Biochemist: The target is an HTH cro/C1-type domain-containing protein from Weeksella, possibly just one domain of it: MKESDKAKRLILFLEEVRLKKNMSRYRLSKLTGLPESTIKRTLDFMNEPLLSNFLKIADALEVKVSAEVLNEASNK

The starting binder is an antibody Fv, numbered sequentially along each chain: VH: DVQLQESGPSLVKPSQTLSLTCSVTGDSIALAPWSWIRKFPGNRLEYMGYVLIFFSSIYNPSLKSRISITRDTSKNQYYLDLNSVTTEDTATYYCANKRFYYWGQGTLVTVSA VL: DIVLTQSPATLSVTPGNSVSLSCRASQSIGEDLHWYQQKSHESPRLLIKYASTLVSGIPSRFRGRGRGTRFRLSINSVETEDFGMYFCQQTATKPPTFGGGTKLEIK

Where does it sit?

Structural biologist: Mainly along the target helix bearing R9, L12, F13, E16 and L19, which the heavy chain's CDR-H1 and CDR-H2 cover. CDR-H3 reaches target E15, R25 and D44, while the light chain meets N22, R25, K40 and D44. All structures and binding effects here are computed, not measured, and may be mistaken. Each step mutates the template, meaning the best design so far.

Biochemist: Does heavy S56P damage binding?

Structural biologist: It doesn't; predicted binding is stable. This CDR-H2 serine only grazes target K20, and proline makes no lasting contact, so there seems little to lose. The template stays.

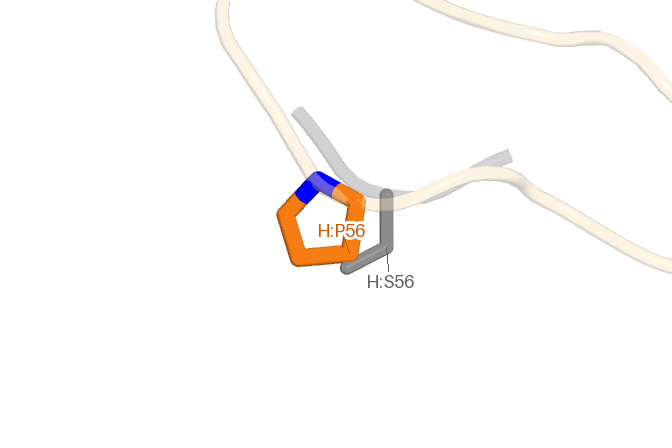
Heavy S56P, with no target residue near enough to draw; close-ups show old side chains in gray, new ones in orange and target residues in blue. In every panel, a dashed line is a polar contact in that particular model; the text counts only contacts that most of the models share.

Biochemist: Does heavy I58L weaken or strengthen the association?

Structural biologist: Neither, as modelled. Isoleucine in CDR-H2 lies against target L19 and K20, while leucine keeps only L19. A similar hydrophobe apparently suffices, but isoleucine remains.

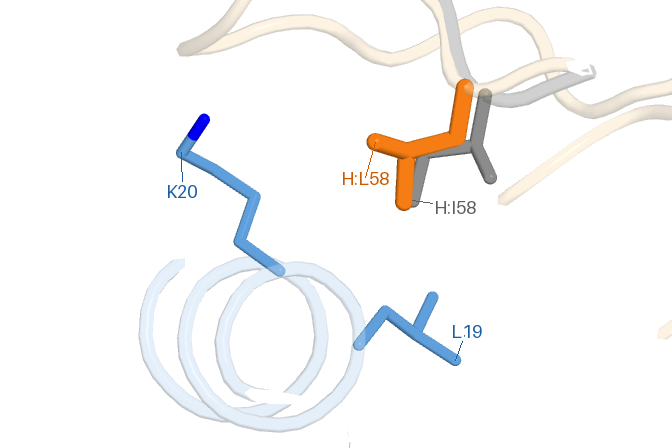
Heavy I58L beside target L19 and K20.

Biochemist: With heavy F54M and S56Y, does the antibody hold on as well as before?

Structural biologist: No, it is predicted to hold on far less well. The heavy F54 ring rests against target R9, L12, F13 and E16, and the variant has no reliable placement at all. Losing that broad ring or crowding position 56 could be responsible. Both mutations are dropped.

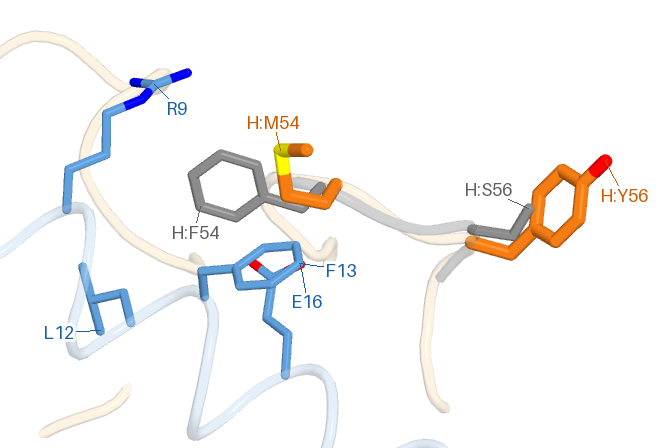
Heavy F54M and S56Y with target R9, L12, F13 and E16.

Biochemist: Is it fair to say heavy R99S outperforms the template?

Structural biologist: No, predicted performance is on par. This CDR-H3 arginine forms salt bridges with target E15 and D44, but also lies near the positive R18 and R25. Serine gives up all of these, so attraction and repulsion may roughly cancel. Arginine stays.

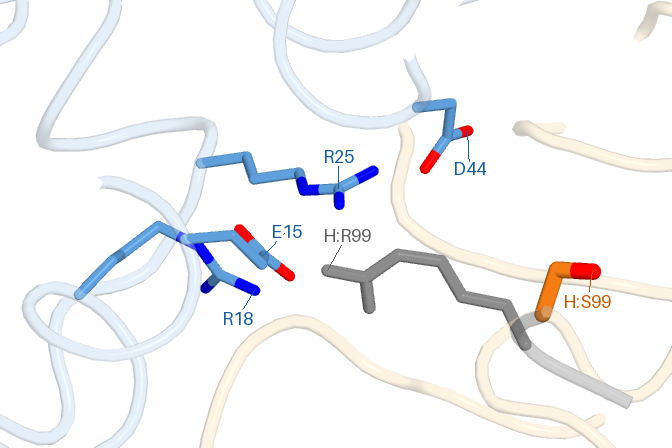
Heavy R99S with target E15, R18, R25 and D44.

Biochemist: Do heavy F54Y and R99L make the complex less stable?

Structural biologist: No, computed stability is about the same. Tyrosine preserves the ring's packing on target L12, F13 and E16 and hydrogen-bonds to the R9 backbone, while heavy A30 loses its bond to R9. Leucine trades the arginine's salt bridges for simple contact with target D44. The pair is tolerated but not adopted.

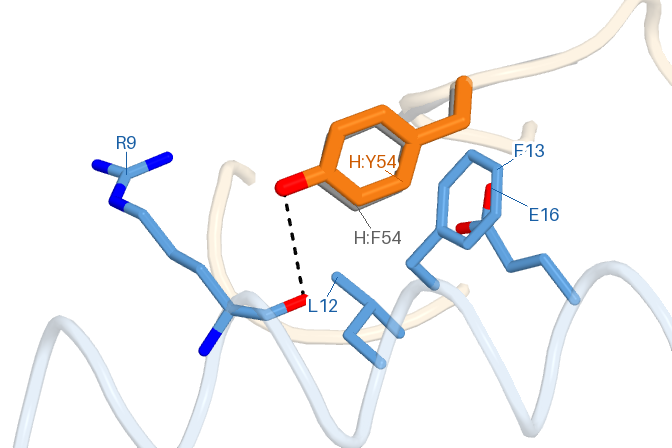
Heavy F54Y with target R9, L12, F13 and E16.

Biochemist: Any binding benefit from heavy F55Y?

Structural biologist: None; it's a predicted liability, so phenylalanine stays. Both rings lie against target F13, E16, V17 and K20, so the contacts don't explain the loss. Perhaps the hydroxyl is costly to bury beside the nonpolar F13 and V17.

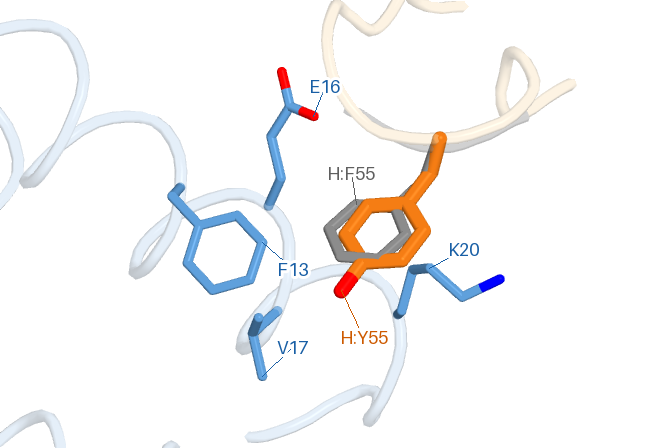
Heavy F55Y with target F13, E16, V17 and K20.

Biochemist: Does light K94Q harm binding?

Structural biologist: It doesn't; predicted binding improves, and this becomes the template. In CDR-L3, glutamine keeps the lysine's hydrogen bonds to the target's L19 backbone and N22. Heavy S56 also gains a hydrogen bond to target K20. Shedding a positive charge may help near a stretch of target that carries R18, K20 and K21.

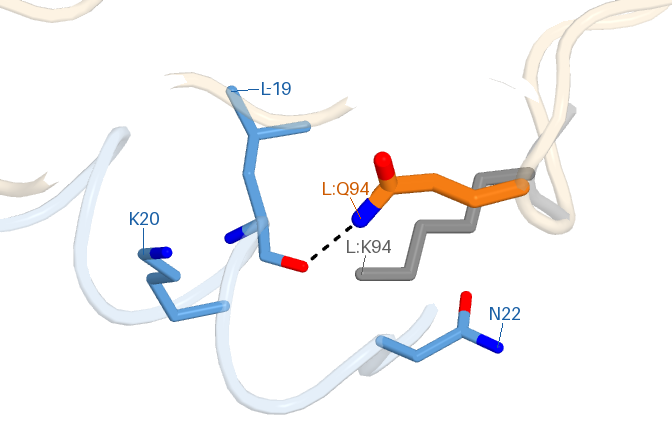
Light K94Q with target L19, K20 and N22.

Biochemist: Do heavy F55L and I58Y together loosen or tighten the association?

Structural biologist: They loosen it greatly in the prediction, and are discarded. The original side chains together cover target F13, E16, V17, L19 and K20, whereas the variant finds no convincing way to dock. With one shrinking and the other growing, this step cannot tell us which matters.

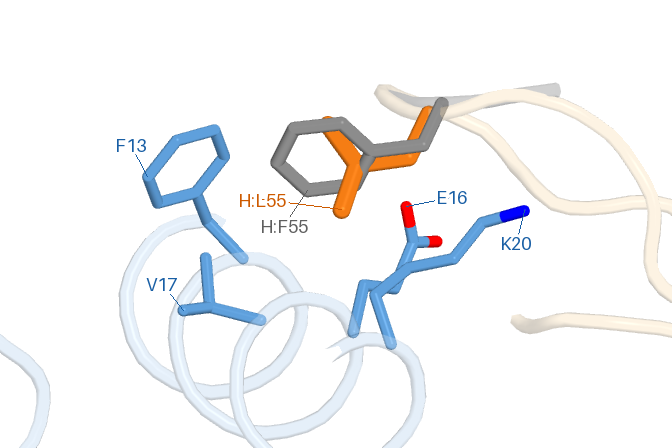
Heavy F55L with target F13, E16, V17 and K20.

Biochemist: Is the grip as good with heavy Y50W and I58R?

Structural biologist: No, the modelled grip is weaker, so neither is kept. Both original CDR-H2 residues pack against target L19. Tryptophan loses that contact, and arginine offers a hydrogen bond to the L19 backbone instead of packing. Heavy L52 and S56 also let go of target K20. I infer that L19 prefers its nonpolar cover, though the two mutations' effects can't be separated.

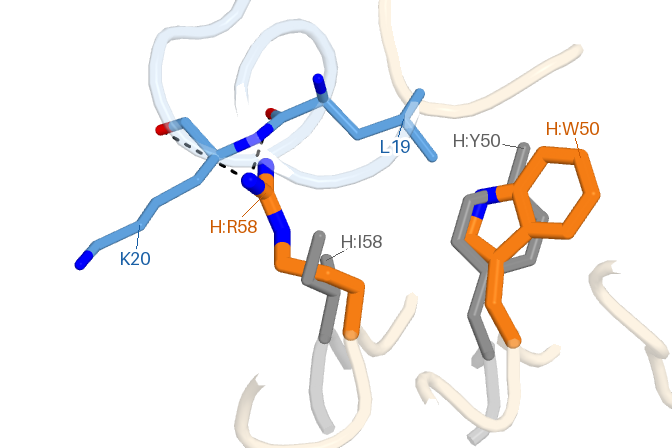
Heavy Y50W and I58R with target L19 and K20.

Biochemist: Would heavy P33I outperform the template?

Structural biologist: Yes, it is predicted to, and it is carried forward. Proline in CDR-H1 touches only target L12; isoleucine reaches E16 too, and the heavy F55 backbone gains a hydrogen bond to E16. The branched hydrophobe probably fills the space against the helix better.

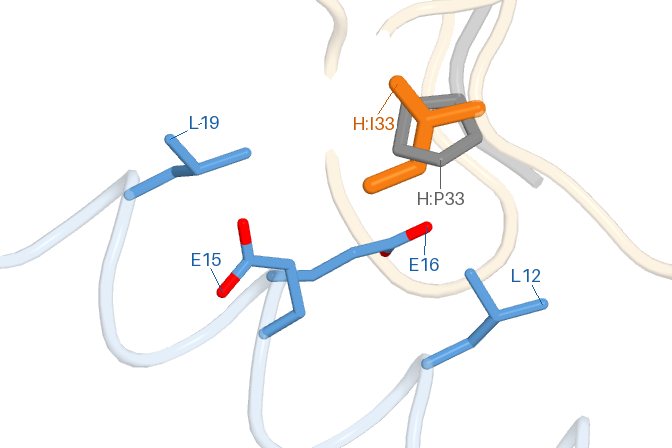
Heavy P33I with target L12, E15, E16 and L19.

Biochemist: Does heavy F54E destabilize the association?

Structural biologist: Yes, it is predicted to be far less stable, and the mutation is rejected. Glutamate gains a salt bridge to target R9 and still touches F13, but loses the ring's packing on L12 and E16. Backbone hydrogen bonds from heavy A30 to R9 and heavy F55 to E16 go too. One ion pair seems poor compensation for an aromatic face, especially with the target's acidic E16 next door.

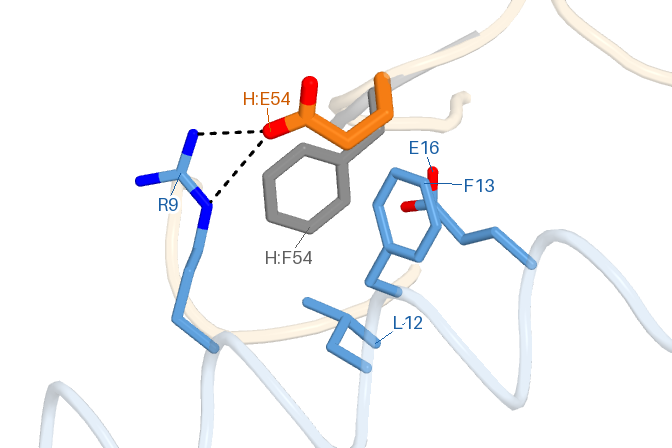
Heavy F54E with target R9, L12, F13 and E16.

Biochemist: Anything to gain from heavy F55L alone?

Structural biologist: No predicted benefit, and no harm, so the template stands. Leucine loses target F13 but keeps E16, V17 and K20. Elsewhere, heavy L31 picks up target K8, and light Q94 loses its bond to L19. A nonpolar side chain seems enough here. That casts suspicion on heavy I58Y, or the combination, in the earlier pair, although the template has since changed.

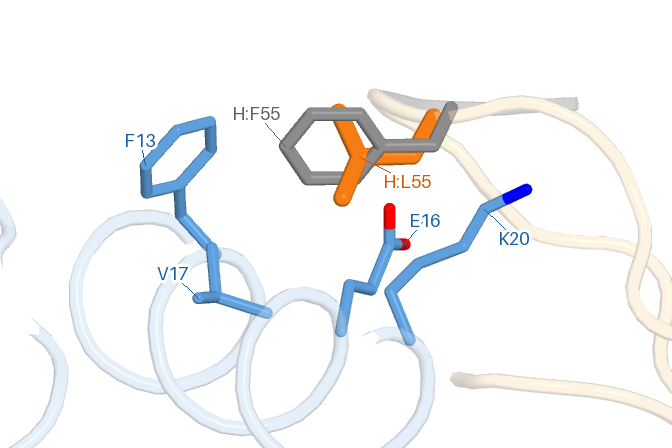
Heavy F55L with target F13, E16, V17 and K20.

Biochemist: Is heavy S56F damaging to binding?

Structural biologist: It is; predicted binding suffers, and serine stays. In this template the serine hydrogen-bonds to target K20 through both side chain and backbone. Phenylalanine merely brushes K20, and the bond from heavy F55 to target E16 disappears. A bulky ring may unsettle the loop. Proline's harmless result came before those bonds had formed.

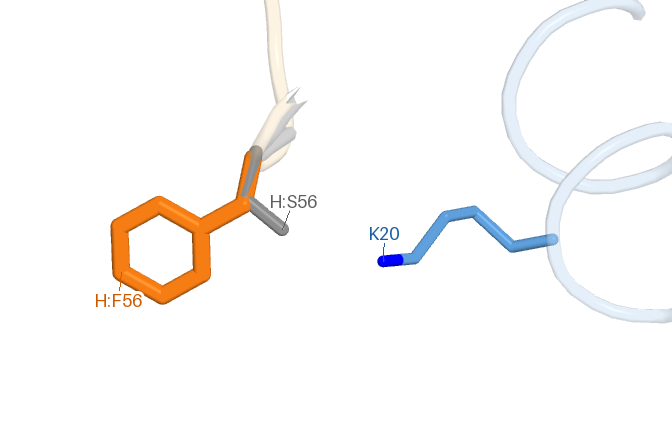
Heavy S56F beside target K20.

Biochemist: Do light G30Q and A92I weaken or strengthen the association?

Structural biologist: They strengthen it, by prediction, and both enter the template. Glycine in CDR-L1 has no stable contact, whereas glutamine lies against target Y26. In CDR-L3, isoleucine settles onto target S24, which alanine hardly reaches. The extra surface apparently outweighs light Y50 losing its hydrogen bond to target D44 and light E31 nearing the like-charged target E36. Neither mutation can be credited alone.

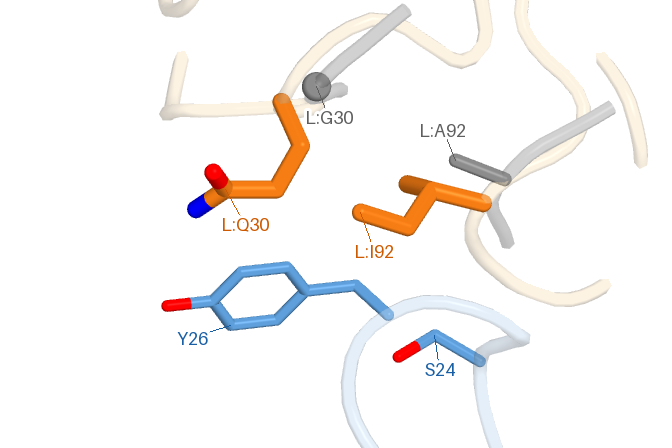
Light G30Q and A92I with target S24 and Y26.

Biochemist: Does the heavy S56D variant still hold on as well?

Structural biologist: Yes, just as well in the model. Aspartate keeps the backbone hydrogen bond to target K20 but loses the side-chain one, and no salt bridge appears. Light T93 gains a hydrogen bond to target N22. Small size and the backbone bond may matter more than the hydroxyl. Serine is retained.

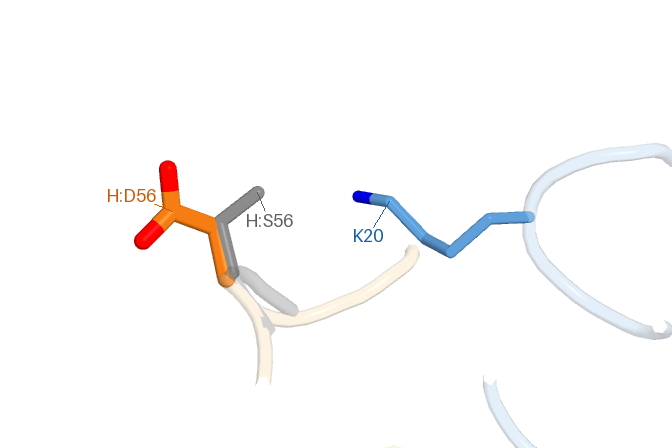
Heavy S56D beside target K20.

Biochemist: Can we say heavy K98H beats the template?

Structural biologist: No, they are predicted to be level, so lysine stays. This CDR-H3 lysine now pairs with target E15 and touches L19, but sits near R18 and R25. Histidine only skims E15, while light D32 gains a salt bridge to R25 and light Y50 adds contacts with R25 and D44. The gains and losses plausibly balance.

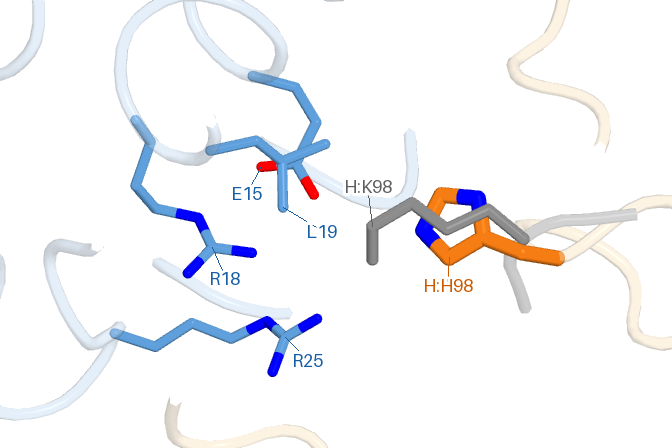
Heavy K98H with target E15, R18, L19 and R25.

Biochemist: Does light I92Y make the complex less stable?

Structural biologist: No, modelled stability barely changes. Tyrosine rests on target S24 as isoleucine does, suggesting that either bulky shape fits. The same extra light D32 and Y50 contacts appear, again without a net gain. Isoleucine is kept.

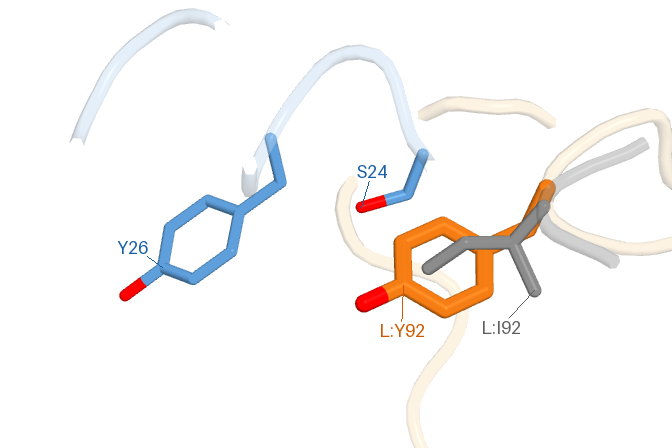
Light I92Y with target S24 and Y26.

Biochemist: Any benefit from heavy R99T?

Structural biologist: Neither benefit nor harm is predicted, and the template is unchanged. Here the arginine lies against target D44 and hydrogen-bonds to its backbone. Threonine scarcely reaches D44, while light T93 gains a bond to target N22. As with serine, the result suggests that this position contributes little overall.

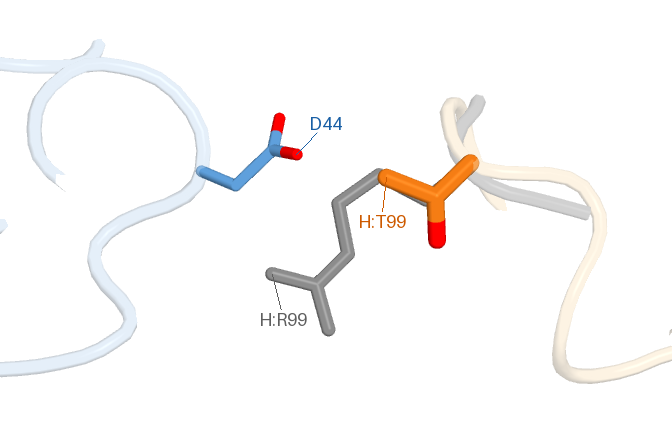
Heavy R99T beside target D44.

Biochemist: Which design is best overall?

Structural biologist: The one carrying heavy P33I with light G30Q, A92I and K94Q. It is predicted to bind far better than the start, with a confidently modelled interface: VH: DVQLQESGPSLVKPSQTLSLTCSVTGDSIALAIWSWIRKFPGNRLEYMGYVLIFFSSIYNPSLKSRISITRDTSKNQYYLDLNSVTTEDTATYYCANKRFYYWGQGTLVTVSA VL: DIVLTQSPATLSVTPGNSVSLSCRASQSIQEDLHWYQQKSHESPRLLIKYASTLVSGIPSRFRGRGRGTRFRLSINSVETEDFGMYFCQQTITQPPTFGGGTKLEIK

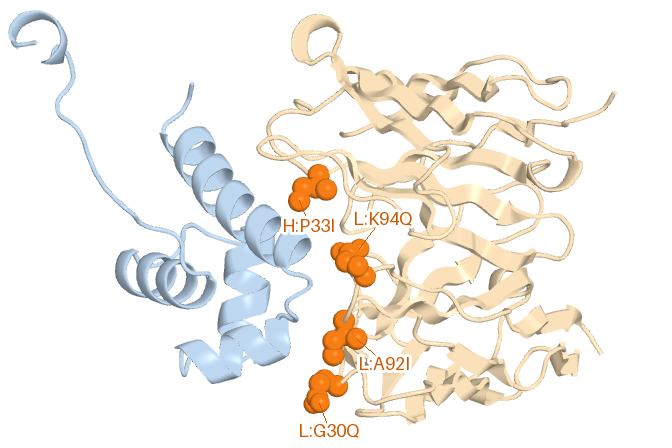
The final complex, with the target in pale blue, the binder in pale orange and side chains that differ from the start as orange spheres.

Biochemist: So what does this target want from a binder?

Structural biologist: The predictions favor nonpolar cover along its L12 to K20 stretch, with backbone hydrogen bonds to E16. That means an aromatic ring at heavy 54, isoleucine at heavy 33, phenylalanine or leucine at heavy 55, and tyrosine at heavy 50 with isoleucine or leucine at heavy 58 over target L19. Heavy 56 does best small, with serine or aspartate bonding to target K20.

On the light chain, they favor neutral glutamine at 94 beside target N22, and glutamine at 30 together with a bulky residue at 92 to reach target Y26 and S24. Light E31 and D32 pair with target K40 in the model, but are untested. Heavy 98 and 99 face mixed charges and tolerate the substitutions tried.

They disfavor glutamate at heavy 54, tyrosine at heavy 55 and phenylalanine at heavy 56, along with the heavy pairs F54M with S56Y, F55L with I58Y, and Y50W with I58R. On this helix, close nonpolar packing appears to be worth more than an added salt bridge.